# Mutations in an antibody Fv modelled against a streptococcal DUF2969 family protein

The target was a DUF2969 family protein from an unclassified *Streptococcus*, or possibly one domain of it.

Target sequence (residues cited without a prefix): MTKQEALEIIKNENLKVNWFNSHPVEENEMVIEQKEEFYNVYGTDERAAILGIVETFNSLSEALENLIYRARL

Starting Fv (heavy chain H: and light chain L:, each numbered sequentially): VH: EVQLVESGGGVVQPGRSLRLSCAASEFTFSSNAMHWVRQAPGKGLEWVALIYDDGSRKYYADSVKGRFTISRDNSKNTLYLQMNSLRAEDTAVYYCARDNGDEYRRPGNMDVWGQGTTVTVSS VL: EIVMTQSPAFMSATPGDKVNISCKASQDVRKFVNWYQQKPGEAAIFIIQEASTLAPGISPRFSGSGYGTDFTLTINNIESEDAAYYFCLQIFQAYMTFGGGTKVEIK

Backbone model:
Amino acid sequence: MTKQEALEIIKNENLKVNWFNSHPVEENEMVIEQKEEFYNVYGTDERAAILGIVETFNSLSEALENLIYRARL
Amino acid sequence: EVQLVESGGGVVQPGRSLRLSCAASEFTFSSNAMHWVRQAPGKGLEWVALIYDDGSRKYYADSVKGRFTISRDNSKNTLYLQMNSLRAEDTAVYYCARDNGDEYRRPGNMDVWGQGTTVTVSS
Amino acid sequence: EIVMTQSPAFMSATPGDKVNISCKASQDVRKFVNWYQQKPGEAAIFIIQEASTLAPGISPRFSGSGYGTDFTLTINNIESEDAAYYFCLQIFQAYMTFGGGTKVEIK
């Protein structure tokens, strides 16, 4: 999955995503970020704390697939 | 030039309410997130609240959550802070601040501040 | 909540000095720390964006550095007009928090 494909899905499905720290971490959203050479994906709860597991990927494509899958839930 | 003018401060007893206003001019108010920041006498800055440009998202410091409500009226270019159940520790100068975040910039940058309005909570 | 701890709380400097102000976050905030200057009786002025980016109109004598939990504001060739309180602010979460402040005096 490419960045462009992911952004189209996010827009068309109105998914709540914090795209590469484009805004401060908020409640009830999925976050994707790049930290050094890795990509982190995690969700947040009603207090903007990490909800569940932070998943780390070497591949941007895999990170984006995980992000979209979890944002749809 | 861009201006923010706070009003509505005063002296009130504990447990009472006040409503602060912040009048904005010389910029497109509806395009900017807004903050309230306070400073107790002789103390540092304390972030109080954030409201996004459309008013849909609001965030509060733990010290005021449940008692204070940030709101805005984009048709009047005015930001509000409703302060209920006031306590002595709410005594401060209250500043409104424009967030310079827009479609191209991440929120968090308070680039324009008002001169402040003073709230004193005293028996 | 994310706690921002500044040090020192107070310092005195001589014109021409290089001054460093420390800000430490209670958790990893990435680069998302801003710096503000406040002179007595005035509203604050935005000076550093996201750890190291100088705000528009601010003297290049100011610089910032850091990532994660440890951040530094540096004032090179300090001048009398730099006497002020300096505050860091974490903007990593929408629930933002200031540091306790550092008072800088010029002798």

All structures were computed rather than measured, and every effect on binding is a prediction drawn from them.

## Trial 1: H:Y59F/L:F92Y

H:Y59F/L:F92Y appeared beneficial to predicted binding relative to the starting design, and became the reference on which the next mutations were made. In CDR-H2, H:Y59 had rested against E26 and E27, whereas H:F59 met only E26. In CDR-L3, L:Y92 preserved the phenylalanine's backbone hydrogen bond and side-chain contact with V25, and added a hydrogen bond to Y42. The new hydroxyl was a plausible source of the gain, although neither mutation was tested alone.

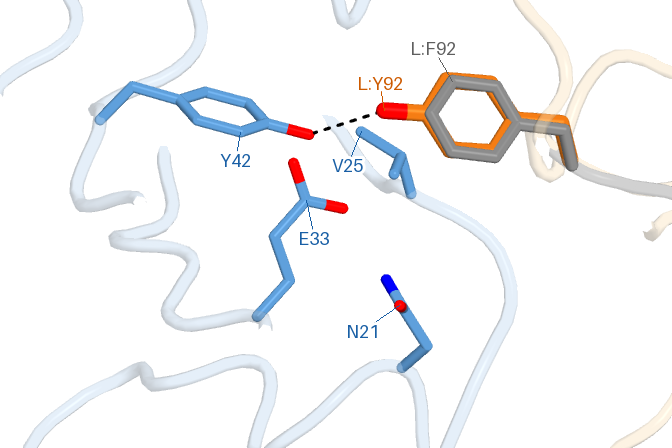
L:F92Y beside target N21, V25, E33 and Y42, with the old side chain in gray, the new one in orange and target residues in blue. Throughout, dashed lines are the polar contacts of just the one model drawn; only those that persist from model to model count as bonds in the text.

## Trial 2: L:A94D

L:A94D was expected to weaken the complex greatly, and the reference was retained. L:A94, in CDR-L3, had formed a backbone-to-backbone hydrogen bond with V25, but the variant could not be placed reliably on the target. An aspartate so close to the acidic loop bearing E26 and E27 may have been repelled, or been costly to strip of water.

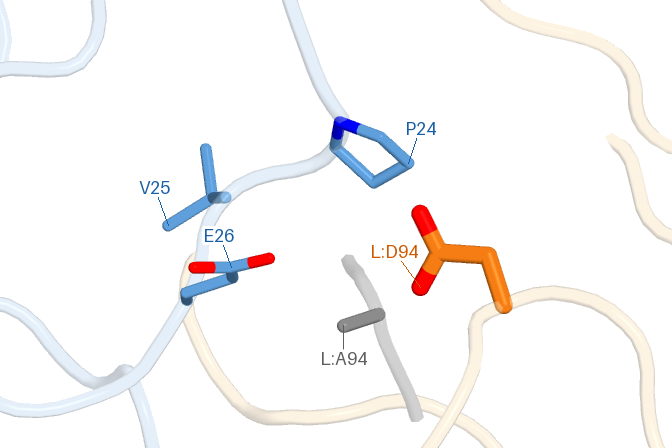
L:A94D with target P24, V25 and E26.

## Trial 3: H:F59Y/L:F32M

Following H:F59Y/L:F32M, the target was predicted to be bound far worse than by the reference, and the pair was discarded. H:F59 had lain against E26, and L:F32 of CDR-L1 against N21. No dependable arrangement emerged for the variant. Since the starting design had accommodated H:Y59, suspicion fell more on exchanging the flat L:F32 ring for a flexible methionine.

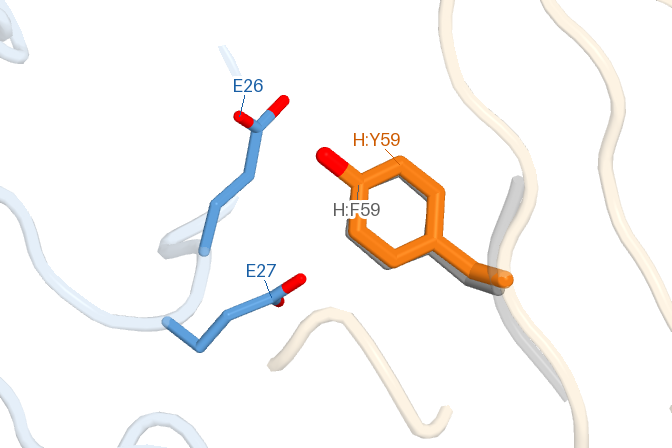
H:F59Y with target E26 and E27, superposed on the earlier design's pose.

## Trial 4: L:Y95L

The binder was changed by L:Y95L. What followed for predicted binding was impairment, so the tyrosine stayed. From CDR-L3, it had hydrogen-bonded to E27 and leaned on A48. Leucine kept hydrophobic bulk but offered no donor to the carboxylate, which may explain why the variant's position on the target became uncertain.

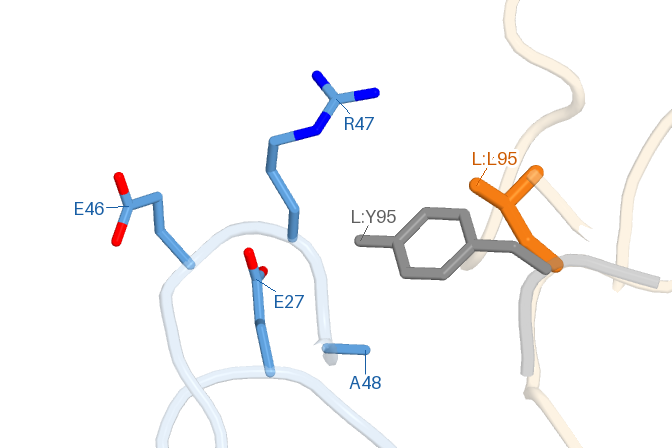
L:Y95L with target E27, E46, R47 and A48.

## Trial 5: H:R57F/H:P107D

In the H:R57F/H:P107D variant, modelled recognition of the target was far poorer than in the reference, which was kept. H:R57 of CDR-H2 had lain along E26 and formed a salt bridge with it, while H:P107 of CDR-H3 had sat against P24. The variant had no trustworthy binding geometry. Losing the charge pair and replacing a rigid, nonpolar proline with an acid could each have contributed.

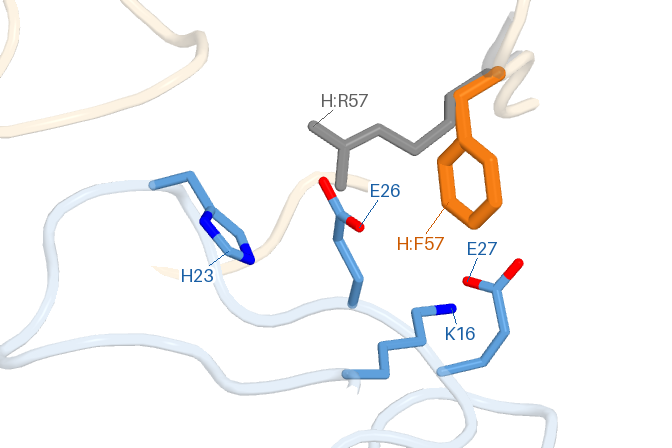
H:R57F with target K16, H23, E26 and E27, superposed on the earlier design's pose.

## Trial 6: H:F59Y/L:Q93Y

H:F59Y/L:Q93Y appeared detrimental to predicted binding and was not adopted. In the reference, H:F59 contacted E26, and L:Q93 of CDR-L3 hydrogen-bonded to the backbone of A48. The variant's contacts could not be assigned with confidence. A bulky ring between two residues that paired with V25 may have crowded the loop, though the restored H:Y59 could also have mattered.

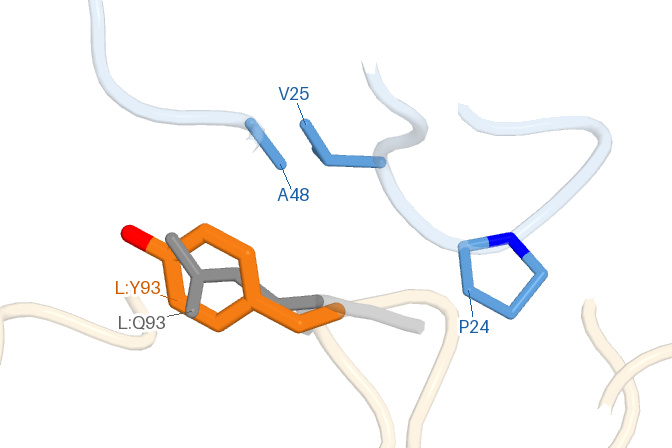
L:Q93Y with target P24, V25 and A48.

## Trial 7: H:R57Y/L:I91L

H:R57Y/L:I91L was expected to weaken the complex substantially, leaving the reference in place. Tyrosine removed the charge that H:R57 had paired with E26, while L:I91 of CDR-L3 had only grazed P24. The modelling yielded no convincing complex. A second setback with an aromatic residue at H:57 suggested that E26 favored a cation, although leucine might also have disturbed the shape of CDR-L3.

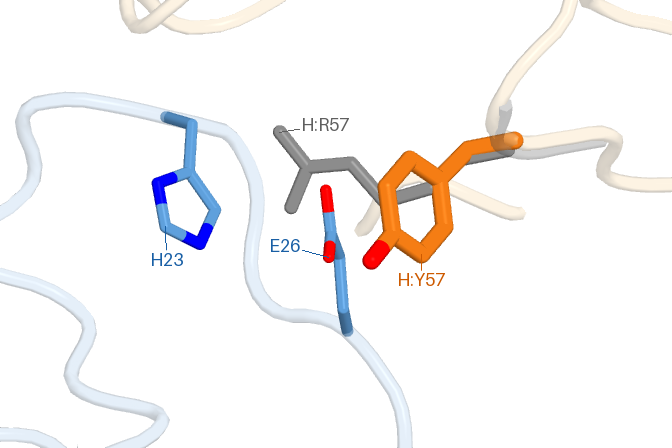
H:R57Y with target H23 and E26, superposed on the earlier design's pose.

## Trial 8: L:R30H/L:Q93S

Following L:R30H/L:Q93S, the target was predicted to be bound better than by the reference, and this variant took its place. L:R30, in CDR-L1, had formed a salt bridge with E33 but also lay near the positive K35. The largely neutral histidine hydrogen-bonded to E33 and nestled against it, presumably avoiding that repulsion. L:S93 gave up the glutamine's bond to A48 and only brushed P24, V25 and A48. The contributions of the two mutations could not be separated.

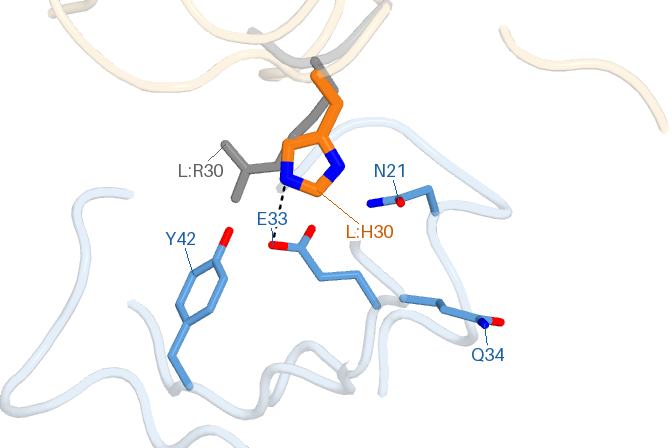
L:R30H with target N21, E33, Q34 and Y42.

## Trial 9: H:R106N/L:Y92Q

The binder was changed by H:R106N/L:Y92Q. The computed consequence was severe impairment, and both mutations were dropped. H:R106 of CDR-H3 had hydrogen-bonded to the N21 backbone and stretched across H23 and P24. L:Y92 had held V25 and, in the current reference, hydrogen-bonded to both E33 and Y42. The variant lacked a well-defined placement, perhaps because the smaller amides could match neither the arginine's reach nor the tyrosine's surface.

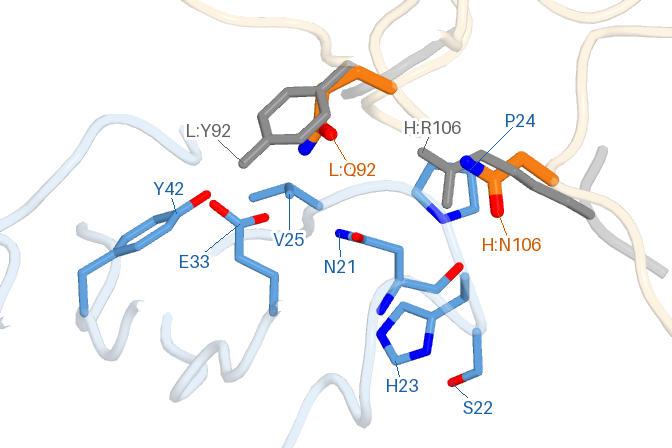
L:Y92Q and H:R106N with target N21, S22, H23, P24, V25, E33 and Y42, superposed on the earlier design's pose.

## Trial 10: L:Y92L/L:A94I

In the L:Y92L/L:A94I variant, predicted recognition was poorer than in the reference, which therefore stood. Both backbone hydrogen bonds to V25 survived, and L:I94 added contacts with P24 and E26. However, L:L92, while still touching V25, could not make the tyrosine's hydrogen bonds to E33 and Y42, and H:F59 lost contact with E26. The added nonpolar surface apparently failed to offset these losses.

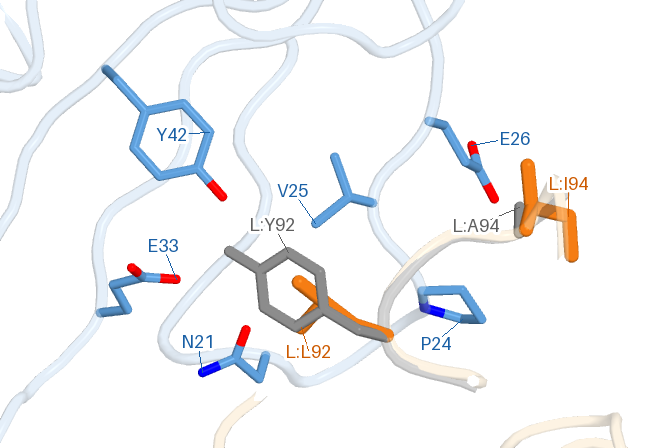
L:Y92L and L:A94I with target N21, P24, V25, E26, E33 and Y42.

## Trial 11: H:R57K

H:R57K appeared beneficial to predicted binding, and the variant became the reference. By this stage, the arginine engaged E26 through its salt bridge alone. Lysine retained that bridge and also settled against the glutamate. Taken with the aromatic substitutions, this suggested that the position favored a positive charge, and that the slimmer lysine fitted somewhat more closely.

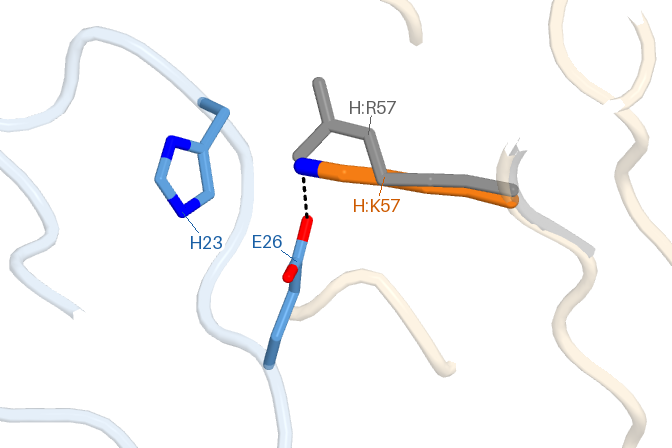
H:R57K with target H23 and E26.

## Trial 12: H:Y52L/H:R106N

H:Y52L/H:R106N was expected to weaken the complex markedly and was set aside. H:Y52 of CDR-H2 had only skimmed H23, P24 and E26, whereas H:R106 had bonded to N21 and covered H23 and P24. Neither replacement maintained a consistent contact. H:R105 moved against S22, but H:K57 no longer lay along E26. Shortening H:R106 was the likelier cause, though the tyrosine may have supported its neighbors.

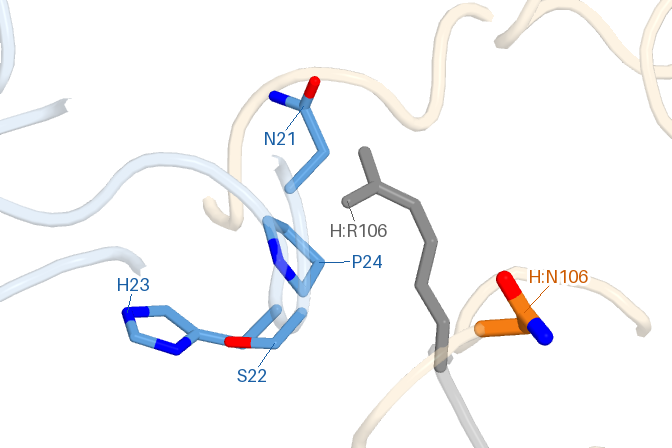
H:R106N with target N21, S22, H23 and P24.

## Trial 13: L:S93G/L:Y95H

Following L:S93G/L:Y95H, the target was predicted to be bound far worse, and the reference did not change. L:S93 had made only glancing contact with P24 and V25, while L:Y95 had linked E27 and A48. The variant's orientation was unresolved. Histidine can donate a hydrogen bond but may have been too short to reach E27, and glycine may have loosened CDR-L3.

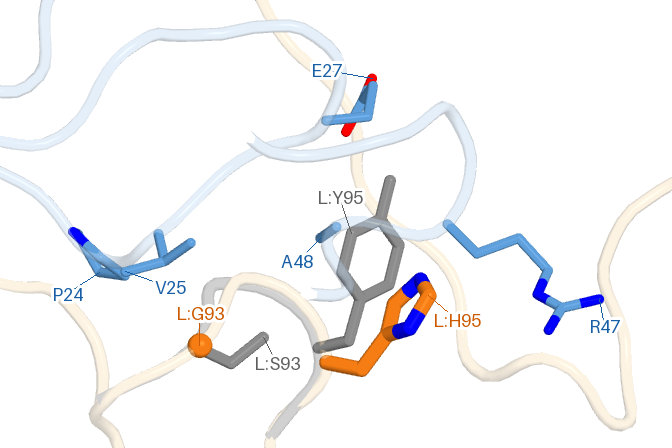
L:Y95H and L:S93G with target P24, V25, E27, R47 and A48, superposed on the earlier design's pose.

## Trial 14: H:R106G

The binder was changed by H:R106G. Modelled binding was impaired, so the arginine was retained. Glycine lost the interactions with N21, H23 and P24 and scarcely reached S22, and H:P107 parted from P24. The neighboring H:R105 took over contact with H23 and P24, while L:H30 gained a hydrogen bond to N21. This rearrangement seemed to compensate only in part, and the single mutation supported a role for H:R106 itself.

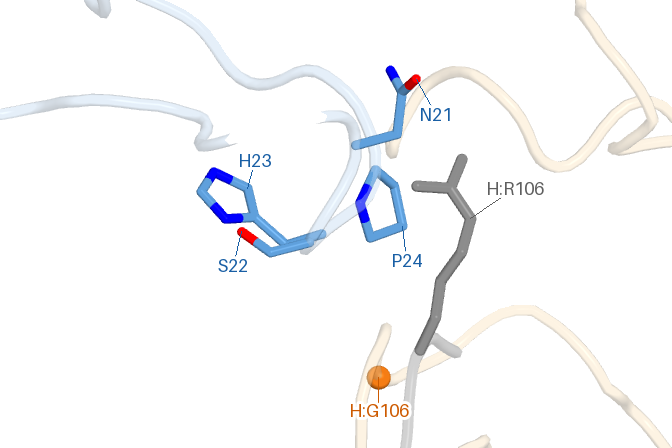
H:R106G with target N21, S22, H23 and P24.

## Trial 15: L:F32S/L:S93K

In the L:F32S/L:S93K variant, computed recognition was much poorer than in the reference, and neither mutation was kept. Serine removed the ring that had rested on N21, while lysine introduced a long, charged side chain where L:S93 had lightly met P24 and V25. No credible complex resulted. Either a cavity beside N21 or crowding in CDR-L3 could have been responsible.

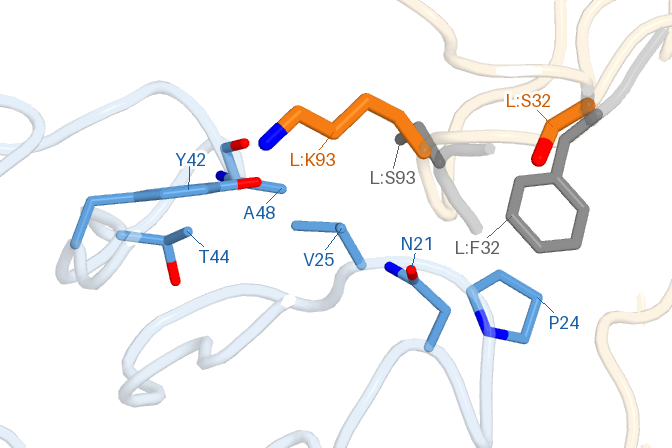
L:S93K and L:F32S with target N21, P24, V25, Y42, T44 and A48, superposed on the earlier design's pose.

## Trial 16: L:H30Y/L:S93G

L:H30Y/L:S93G appeared strongly detrimental to predicted binding and was not carried forward. L:Y30 kept the histidine's interactions with E33, and added a hydrogen bond to N40 and contact with K35. L:G93 remained as marginal to the interface as the serine. However, the binder shifted on the target, and H:R106 lost contact with H23. The local contacts did not explain so large a decline, which may have reflected displacement by the larger ring or flexibility from the glycine.

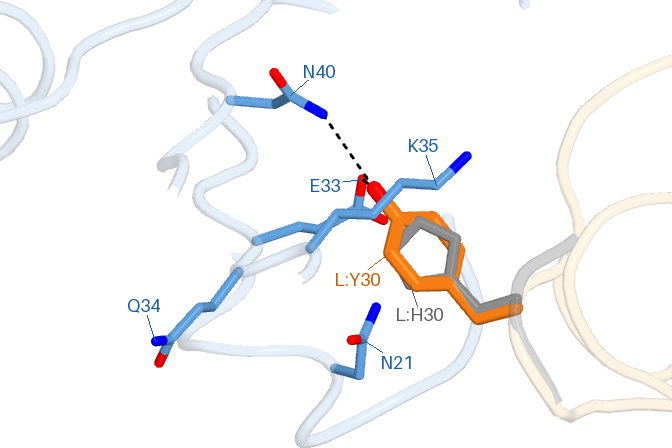
L:H30Y with target N21, E33, Q34, K35 and N40.

## Trial 17: L:D28R/L:I91L

L:D28R/L:I91L was expected to weaken the complex greatly, and the reference remained. L:D28 of CDR-L1 had formed a salt bridge with K35, and L:I91 had been at the fringe of P24. The variant could not be positioned with any certainty. Charge reversal opposite K35 was the obvious explanation, but L:I91L had now featured in two large declines and could not be assumed harmless.

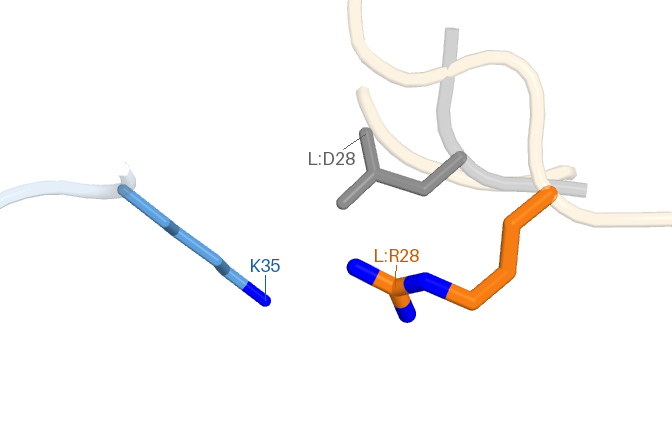
L:D28R with target K35.

## Trial 18: L:S93A/L:A94T

Following L:S93A/L:A94T, the target was predicted to be bound far worse than by the reference, which was again retained. L:S93 had been peripheral, whereas L:A94 had sat against P24 while bonding to the V25 backbone. No reliable binding mode was found. The branched threonine may have fitted poorly, but the larger isoleucine had preserved the backbone bond in trial 10, so size alone did not explain the result.

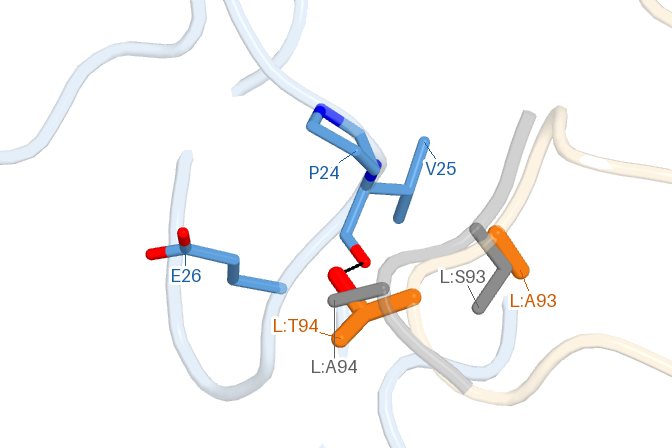
L:A94T and L:S93A with target P24, V25 and E26.

## The final design

The best design was that of trial 11, carrying H:R57K/H:Y59F/L:R30H/L:F92Y/L:Q93S. It was predicted to bind far better than the starting Fv, although confidence in its modelled interface was only moderate.

Final sequence: VH: EVQLVESGGGVVQPGRSLRLSCAASEFTFSSNAMHWVRQAPGKGLEWVALIYDDGSKKFYADSVKGRFTISRDNSKNTLYLQMNSLRAEDTAVYYCARDNGDEYRRPGNMDVWGQGTTVTVSS VL: EIVMTQSPAFMSATPGDKVNISCKASQDVHKFVNWYQQKPGEAAIFIIQEASTLAPGISPRFSGSGYGTDFTLTINNIESEDAAYYFCLQIYSAYMTFGGGTKVEIK

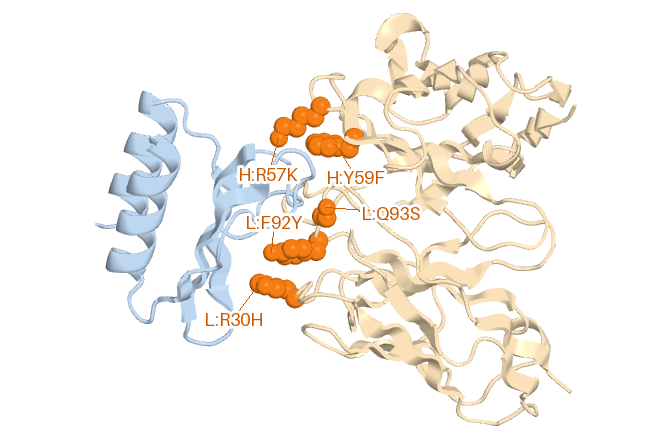
The whole final complex, with the target in pale blue, the binder in pale orange and side chains that differ from the start as orange spheres.

## What the target favored in a binder

The modelled interface centered on the target loop from N21 to E27. CDR-L3 held V25 through the backbones of L:92 and L:94. The predictions favored tyrosine at L:92, reaching the strand residues E33 and Y42, alanine at L:94 against P24, and tyrosine at L:95, spanning E27 and A48. Serine lay between them at L:93, although its own contribution was never isolated.

Around this core, the predictions favored lysine at H:57 opposite E26, with H:F59 alongside, and a long arginine at H:106 over N21, H23 and P24. H:P107 and L:F32 supplied ring surfaces against P24 and N21, respectively. At the strand, the preferred design paired L:H30 with E33 and L:D28 with K35, which also contacted framework residue L:Y67.

Single mutations argued against an acid at L:94, leucine at L:95 and removal of the H:106 side chain. Paired mutations argued, less directly, against aromatics at H:57, cations near K35, loss of the L:32 or L:92 rings, and glycine or bulky residues at L:93.